# A helical minibinder against a Burkholderiaceae lysine decarboxylase family protein

A methionine sits at the center of this site, where a loop with two consecutive glycines runs into a helix. It belongs to the target, a lysine decarboxylase family protein from Burkholderiaceae, shown here as what may be a single domain.

Target sequence: MFLQTGANMPLPNKIDKQLRRLIEIQAGPHRNPQPVGIIGPSICDEACRSAAYKVASVLASAGVPIVCGGRGGVMEAACHGAYDMGGMTIGILPEEDRRNANKYVTLALPTGIGEIRNVLIVRGSVCVVAIGGGMGTLSEMALGVKWGKAVFTLYEEFNLPGAQAAESTDQLLGWVIEYLVRESDAKLQ

Starting binder: GLEEWKKKIDDFIAINRREAEYEVEEARKKGKSPKEVAEAGLKATDFGLFFAITVINFYIKNPKDAEELIEKFEKGADQIRKEVRAAS

Predicted complex (target, then binder):
């Protein structure tokens, strides 16, 4: 599949180096099993869907799990992208059972606490990637900033202070990959 | 400043309205009763209010300013609730 060959295709030199470094870390004895949170609205256009798919597929190709709310829209597109690369997709669901998990969730965690479960998504994330907007997305971004987590965004309209807004999917990916490598390197030093 | 945040609250209200309208329409498409349709929209409105209050309380440190912004959102949410009930 051409999406898997993305790992072998040239990226901007800096991003490609960092991606290879991340792959090495995640395949070795010092892997970080903690997931990247990918958040966004259940109502999304093709730009948001495509971006979510690509970001999650690249992260999964590097052995990085994702966590989300497990439902539709951006969440489903991200799970789909990661799933296609054989990655772990963690869905923290608002319901008491798994019936409403999108079909690309590999690990469903029903909570029964409703939309308040958004707190758990943010708490469990090593960093937060927000694609698009919505009131739930807005609150998750704010919680991420509040708790000192890196919050990277694309296609969001809020201009929330403390979040770092990317201009393209590639820029977003570059920031996330660099962040993950830096966090892993800091733990080794 | 406060004036910038008042504009952000207007944006939050508009987003909350769109999300409530979406939930009403989805429930109607599924053949839900008028009561269930209203409940779907009111639930979306109430979650939007909760999320907006969370954002305001984090970013707005002056309690009087936070209260003013919350009241502004609450008035918008009240209008959305009326629209949801009328559409159900």
């Amino acid at each position: 599949m051409f999406l898997q060959t993305g790992a072998n295709m040239p990226l901007p030199n800096k991003i490609d180096k960092q991606l290879r470094r991340l792959i090495e870390i995640q395949a070795g004895p010092h892997r970080n099993p903690q997931p990247v949170g990918i958040i966004g609205p259940s109502i999304c256009d093709e730009a948001c869907r495509s971006a979510a798919y690509k970001v999650a597929s690249v992260l999964a190709s590097a052995g990085v799990p994702i966590v989300c709310g497990g439902r539709g829209g951006v969440m489903e597109a991200a799970c789909h992208g990661a799933y296609d690369m054989g990655g772990m997709t963690i869905g923290i669901l608002p319901e008491e059972d798994r019936r409403n998990a999108n079909k690309y969730v590999t690990l469903a965690l029903p909570t029964g606490i409703g939309e308040i479960r958004n707190v758990l998504i943010v708490r469990g994330s090593v960093c937060v990637v927000a694609i698009g907007g919505g009131m739930g997305t807005l609150s998750e971004m704010a919680l991420g900033v509040k708790w000192g987590k890196a919050v990277f965004t694309l296609y969001e309209e809020f201009n929330l202070p403390g979040a770092q807004a990317a201009e393209s999917t590639d820029q977003l990916l570059g920031w996330v990959i660099e962040y993950l490598v830096r966090e892993s390197d800091a733990k080794l030093q | 400043g406060l004036e910038e945040w008042k504009k952000k609250i207007d944006d939050f209200i508009a987003i909350n309205r769109r999300e409530a309208e979406y939930e009403v329409e989805e429930a109607r498409k599924k053949g839900k009763s008028p009561k269930e349709v209203a409940e779907a929209g009111l639930k979306a409105t109430d979650f939007g209010l909760f999320f907006a209050i969370t954002v305001i309380n984090f970013y707005i440190k002056n309690p009087k300013d936070a209260e003013e912004l919350i009241e502004k959102f609450e008035k918008g949410a009240d209008q959305i609730r009326k629209e949801v009930r009328a559409a159900s």

The structures are predictions, and every outcome is computed from them rather than measured at the bench.

That methionine is target M135, and the starting binder surrounds it with F12, I15 and E19 from helix 1, F51 from helix 2 and F73 from helix 3. Helix 1 stretches from the target loop bearing F158 and P161 to the loop bearing I43. Helix 2 runs from target E115 and I116 to A142 and K146. Each variant makes one or two swaps in the best design so far and is compared with it.

## Around target M135

F12D puts an aspartate in binder helix 1, replacing a ring that lies against target M135, L138 and F158. Computed binding goes down, and the binder can no longer be placed reliably. The likely cost is that of burying a charge among nonpolar side chains, which cannot make up for the water it must shed.

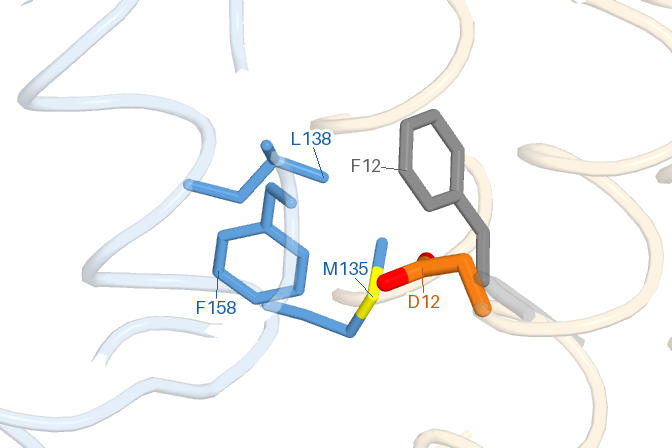
F12D laid onto the earlier pose, with the old side chain gray, the new one orange, and target M135, L138 and F158 blue. Only one of the repeated predictions is pictured each time, with dashes for its possible hydrogen bonds; a bond that most other predictions lack is treated as absent in the text.

E19H+F50Y alters two helices. Binder E19 rests on target G134 and M135 and hydrogen bonds to the M135 backbone, while binder F50 contacts target I116. The pair lowers computed binding and leaves the pose uncertain. Histidine may be unable to reproduce the backbone bond, but this variant cannot separate the two swaps.

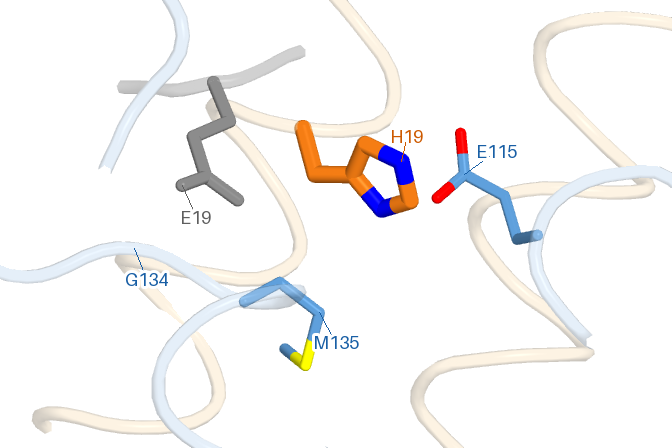
The E19H swap, with target E115, G134 and M135.

A52F enlarges a helix 2 alanine that only grazes target M135. Computed binding stays about level. The new ring does settle against M135, but binder K8 loses its hydrogen bond to the target N159 backbone, and binder V55 and Y59 come away from target A142. Gain and losses may cancel, and the starting design is kept.

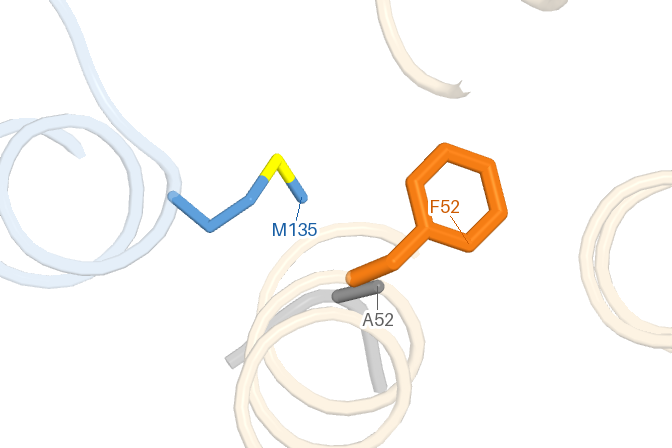
A52F beside target M135.

F12M exchanges the ring that meets target M135, L138 and F158 for a methionine. Computed binding goes up sharply, making this the best design so far. Binder M12 keeps M135 and F158, though not L138. Binder K8 now leans on F158 as I15 leaves it, and binder V55 loses target A142. These contacts hardly account for so large a gain, but a flexible nonpolar chain may fit here more easily than a rigid ring.

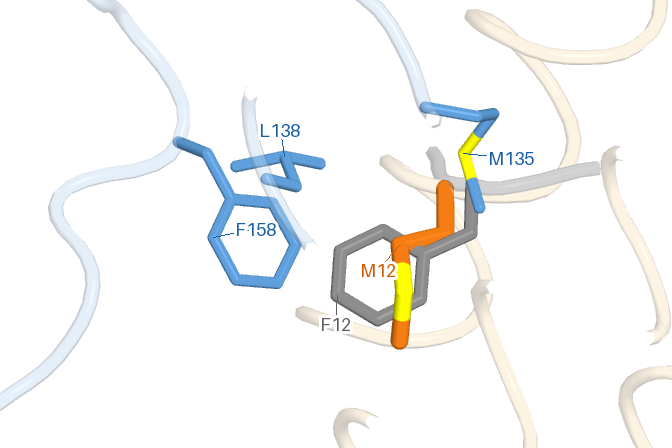
F12M among target M135, L138 and F158.

## The target helix and its flanking loops

With M12 carried forward, Y22E+F58I replaces two aromatics: binder Y22, which touches target I43, and binder F58, which covers target A142, L143 and K146. The result is a large rise in computed binding, and both swaps join the best design so far. E22 and I58 keep the same partners. Binder E26 now reaches I43 and binder T54 reaches target S139, while binder K8 gives up its backbone bonds to target F158 and N159. Smaller side chains may let the helices seat differently, though neither swap can be credited alone.

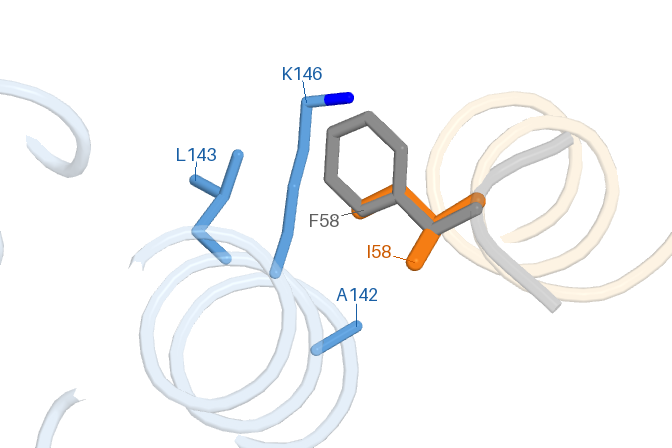
F58I against target A142, L143 and K146.

In F50L+Y59N, the first swap removes a ring that by now only brushes target I116. The second removes a tyrosine that contacts target A142, L160 and P161 and hydrogen bonds to the P161 backbone. Computed binding falls steeply. L50 is as marginal as F50 was, whereas N59 scarcely reaches the tyrosine's partners and makes no such bond. Elsewhere, binder W5 gains target F158 and binder E26 loses target I43. The contacts point toward position 59, although it is not tested alone.

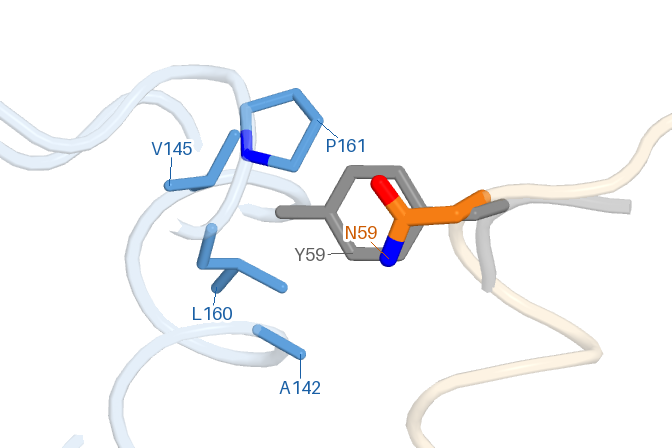
Y59N with target A142, V145, L160 and P161.

M12I+G48F changes the binder methionine lying on target M135 and F158, along with a helix 2 glycine at the fringe of M135. Computed binding goes far down, and no dependable pose emerges. A ring in place of glycine could crowd M135, or a branched residue could fit poorly at position 12, or both.

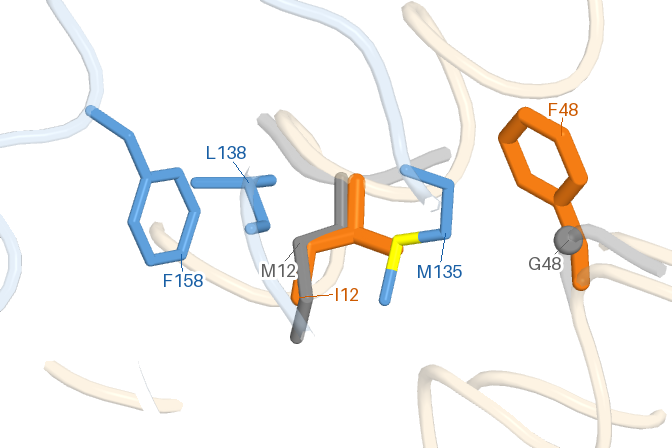
M12I+G48F near target M135, L138 and F158.

E23D+I58E shortens a binder glutamate that skims target S42 and I43, and puts a charge where isoleucine covers target A142, L143 and K146. There is a large drop in computed binding. D23 only skims I43, while E58 keeps A142 and K146, forms a salt bridge with K146 and loses L143. Plausibly the ion pair does not repay the loss of nonpolar cover, though aspartate, a poor helix former, may share the blame.

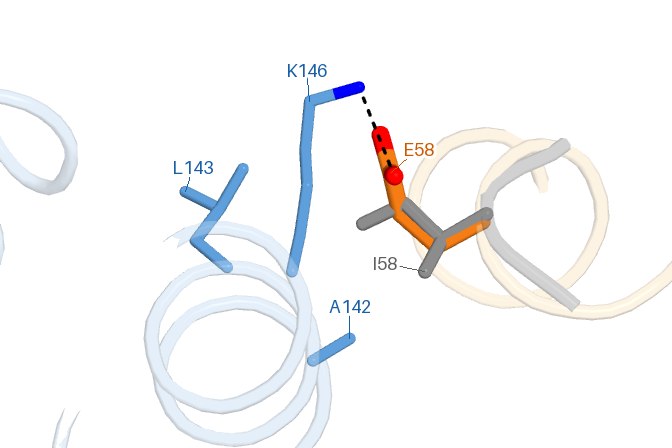
I58E facing target A142, L143 and K146.

F51I+V55R alters the middle of helix 2, where binder F51 spreads over target E115, M135, G136 and S139, and binder V55 meets target L138 and S139. Computed binding drops a long way, and the binder's placement becomes uncertain. Isoleucine probably cannot cover the surface that a ring does, and arginine brings bulk and charge to a spot that held a small hydrophobe. Either could be enough.

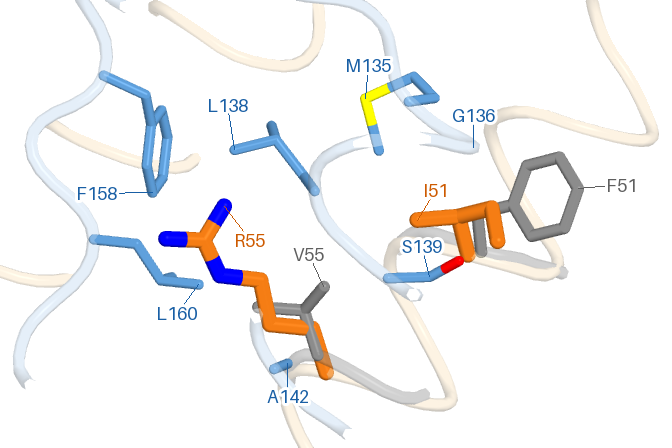
F51I+V55R laid onto the earlier pose, with target residues including M135, G136, L138 and S139.

## Along binder helix 1

E19N shortens and neutralizes the glutamate that lies on target G134 and hydrogen bonds to the M135 backbone. Down goes computed binding. N19 still makes the bond but loses G134, and new contacts from binder I15 to target F158 and binder N16 to M135 do not compensate. Backbone NH groups at the start of a helix generally welcome a negative charge, so glutamate's charge and reach may both matter.

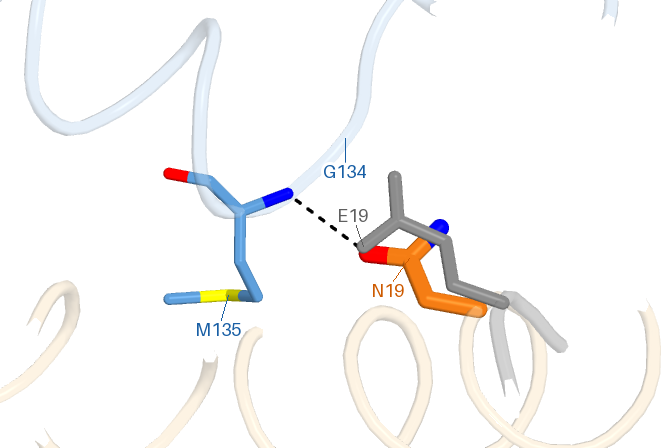
E19N next to target G134 and M135.

E19R gives the same position, with its G134 contact and M135 backbone bond, a long positive side chain. Computed binding goes down sharply. The arginine abandons both partners and hydrogen bonds to target S42 instead. This fits the idea that the start of the target helix prefers an acceptor, ideally a charged one, whereas the arginine side chain can only donate.

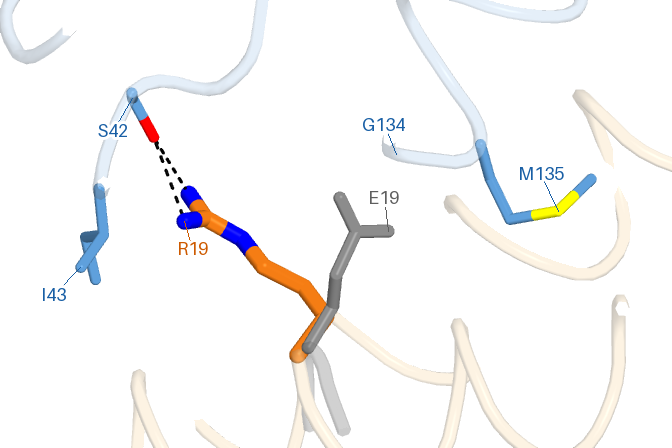
E19R with target S42, I43, G134 and M135.

E26L places a leucine where binder glutamate contacts target I43. Computed binding is essentially unchanged, and the swap is not kept. Leucine might seem a natural partner for isoleucine, yet it makes only glancing contact, which suggests that little depends on this outlying position.

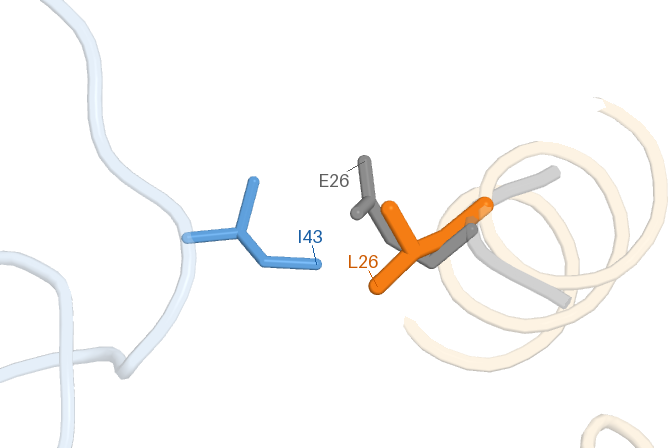
E26L beside target I43.

Toward the other end of helix 1, K8L replaces the lysine resting on target F158. This takes computed binding down. L8 still meets F158, binder I15 joins it, and binder R18 forms a salt bridge with target E157, while binder E26 loses target I43. The contacts do not explain the decline, although lysine may suit a partly exposed position by offering a nonpolar stem with a soluble tip.

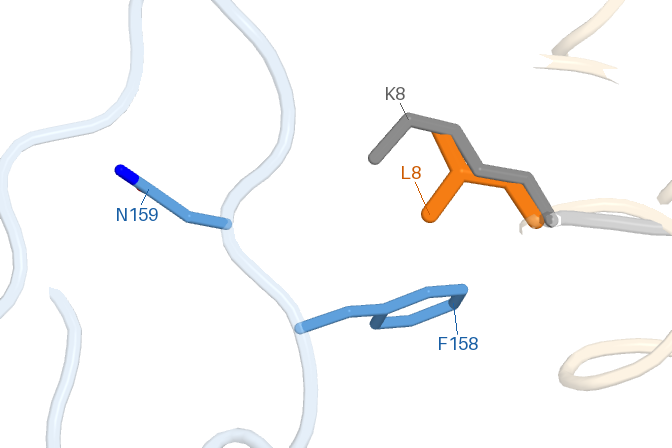
K8L near target F158 and N159.

## Target E115 and the neighboring nonpolar surface

F47D puts an aspartate in helix 2, in place of a ring that lies against target E115. Computed binding goes up, and this variant becomes the best design so far. The contacts offer no explanation, since D47 sits close to the like charge of E115. In this design binder K43 forms a salt bridge with E115, which may soften the repulsion, and the ring may simply have been a poor match for a polar spot.

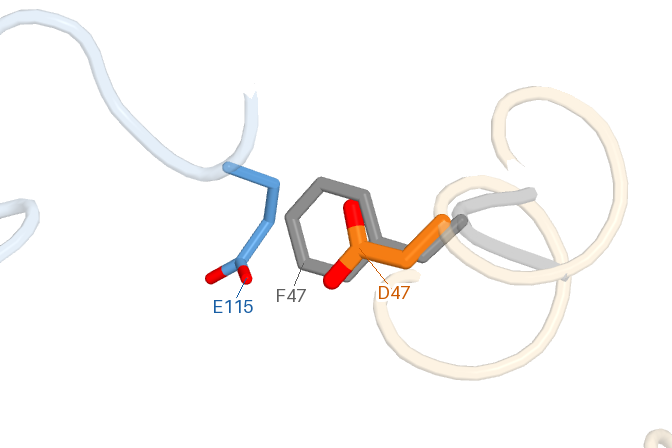
F47D next to target E115.

With D47 in place, D11K+M12I changes adjacent binder residues: D11 touches target F158, and M12 now contacts target M135, L138 and F158. Computed binding declines. K11 keeps F158, I12 keeps M135 and F158 but loses L138, and binder N16 picks up M135. Both variants containing M12I fare worse, consistent with a preference for an unbranched chain, but each carries a second swap that could be responsible.

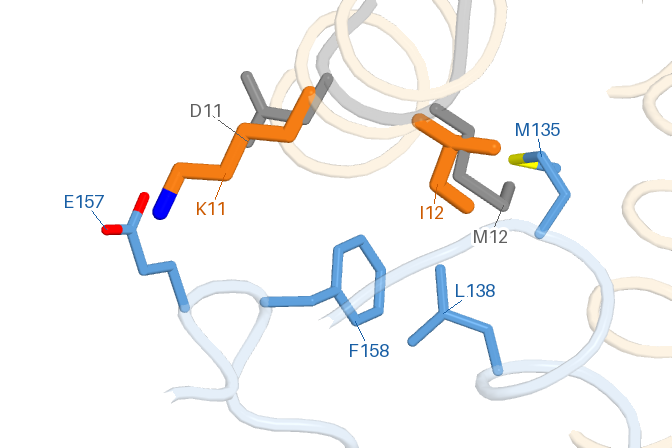
D11K+M12I with target M135, L138, E157 and F158.

F50Y, this time alone, adds a hydroxyl to the binder ring on target I116. Computed binding holds steady, so F50 stays. The tyrosine keeps the same contact, and its hydroxyl seems to matter little. That makes E19H the likelier cause of the loss with E19H+F50Y, although the surrounding design has since changed.

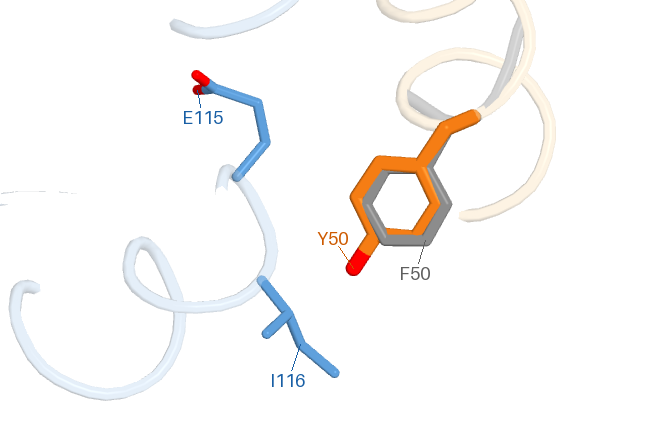
F50Y alongside target E115 and I116.

A52I puts a branched side chain in place of the alanine at the edge of target M135. Computed binding falls heavily. I52 makes fuller contact with M135, so the contacts do not explain the loss. Nor does size alone, since phenylalanine is tolerated here in the starting design. Branching close to the backbone may crowd the helices, or the intervening swaps may have left less room.

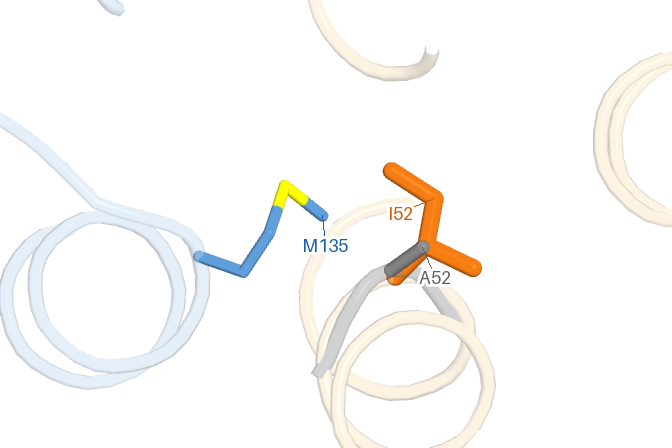
A52I beside target M135.

## The interface as a whole

The best design overall is F12M+Y22E+F47D+F58I, with computed binding far above that of the start.

Final binder: GLEEWKKKIDDMIAINRREAEEEVEEARKKGKSPKEVAEAGLKATDDGLFFAITVINIYIKNPKDAEELIEKFEKGADQIRKEVRAAS

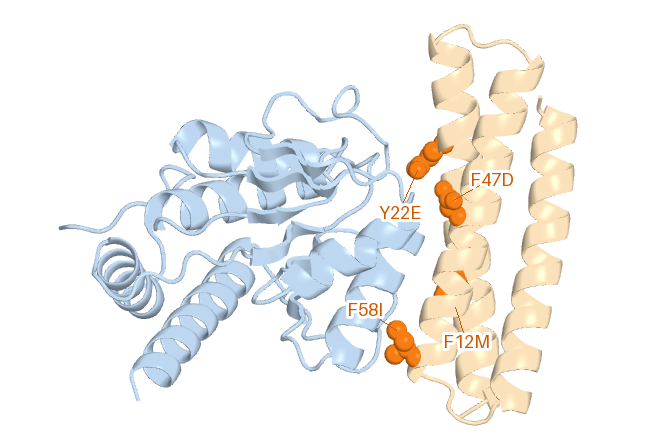
The final complex, with the target pale blue, the binder pale orange and the side chains that differ from the start as orange spheres.

The predictions favor a nonpolar enclosure for target M135, built from binder M12, I15, F51 and F73, with V55 alongside on target L138 and S139. At position 12, flexible methionine does much better than phenylalanine, and aspartate does worse. At 19, they favor a glutamate that reaches over target G134 to the M135 backbone. Lysine is preferred to leucine at 8, and aspartate to phenylalanine at 47, for reasons that remain unclear.

Paired swaps give less direct support for a compact hydrophobe at 58 against target A142, L143 and K146, a glutamate at 22, a ring at 51, and a tyrosine at 59 that reaches the target P161 backbone. Binder positions 26 and 50 tolerate the single swaps tried.

The predictions argue against a shorter neutral or a positive residue at 19 and against isoleucine at 52, and more tentatively against charge at 55 or 58 and bulk at 48. An added contact or salt bridge is a poor guide on this surface, since several variants gain one while computed binding stays level or goes down.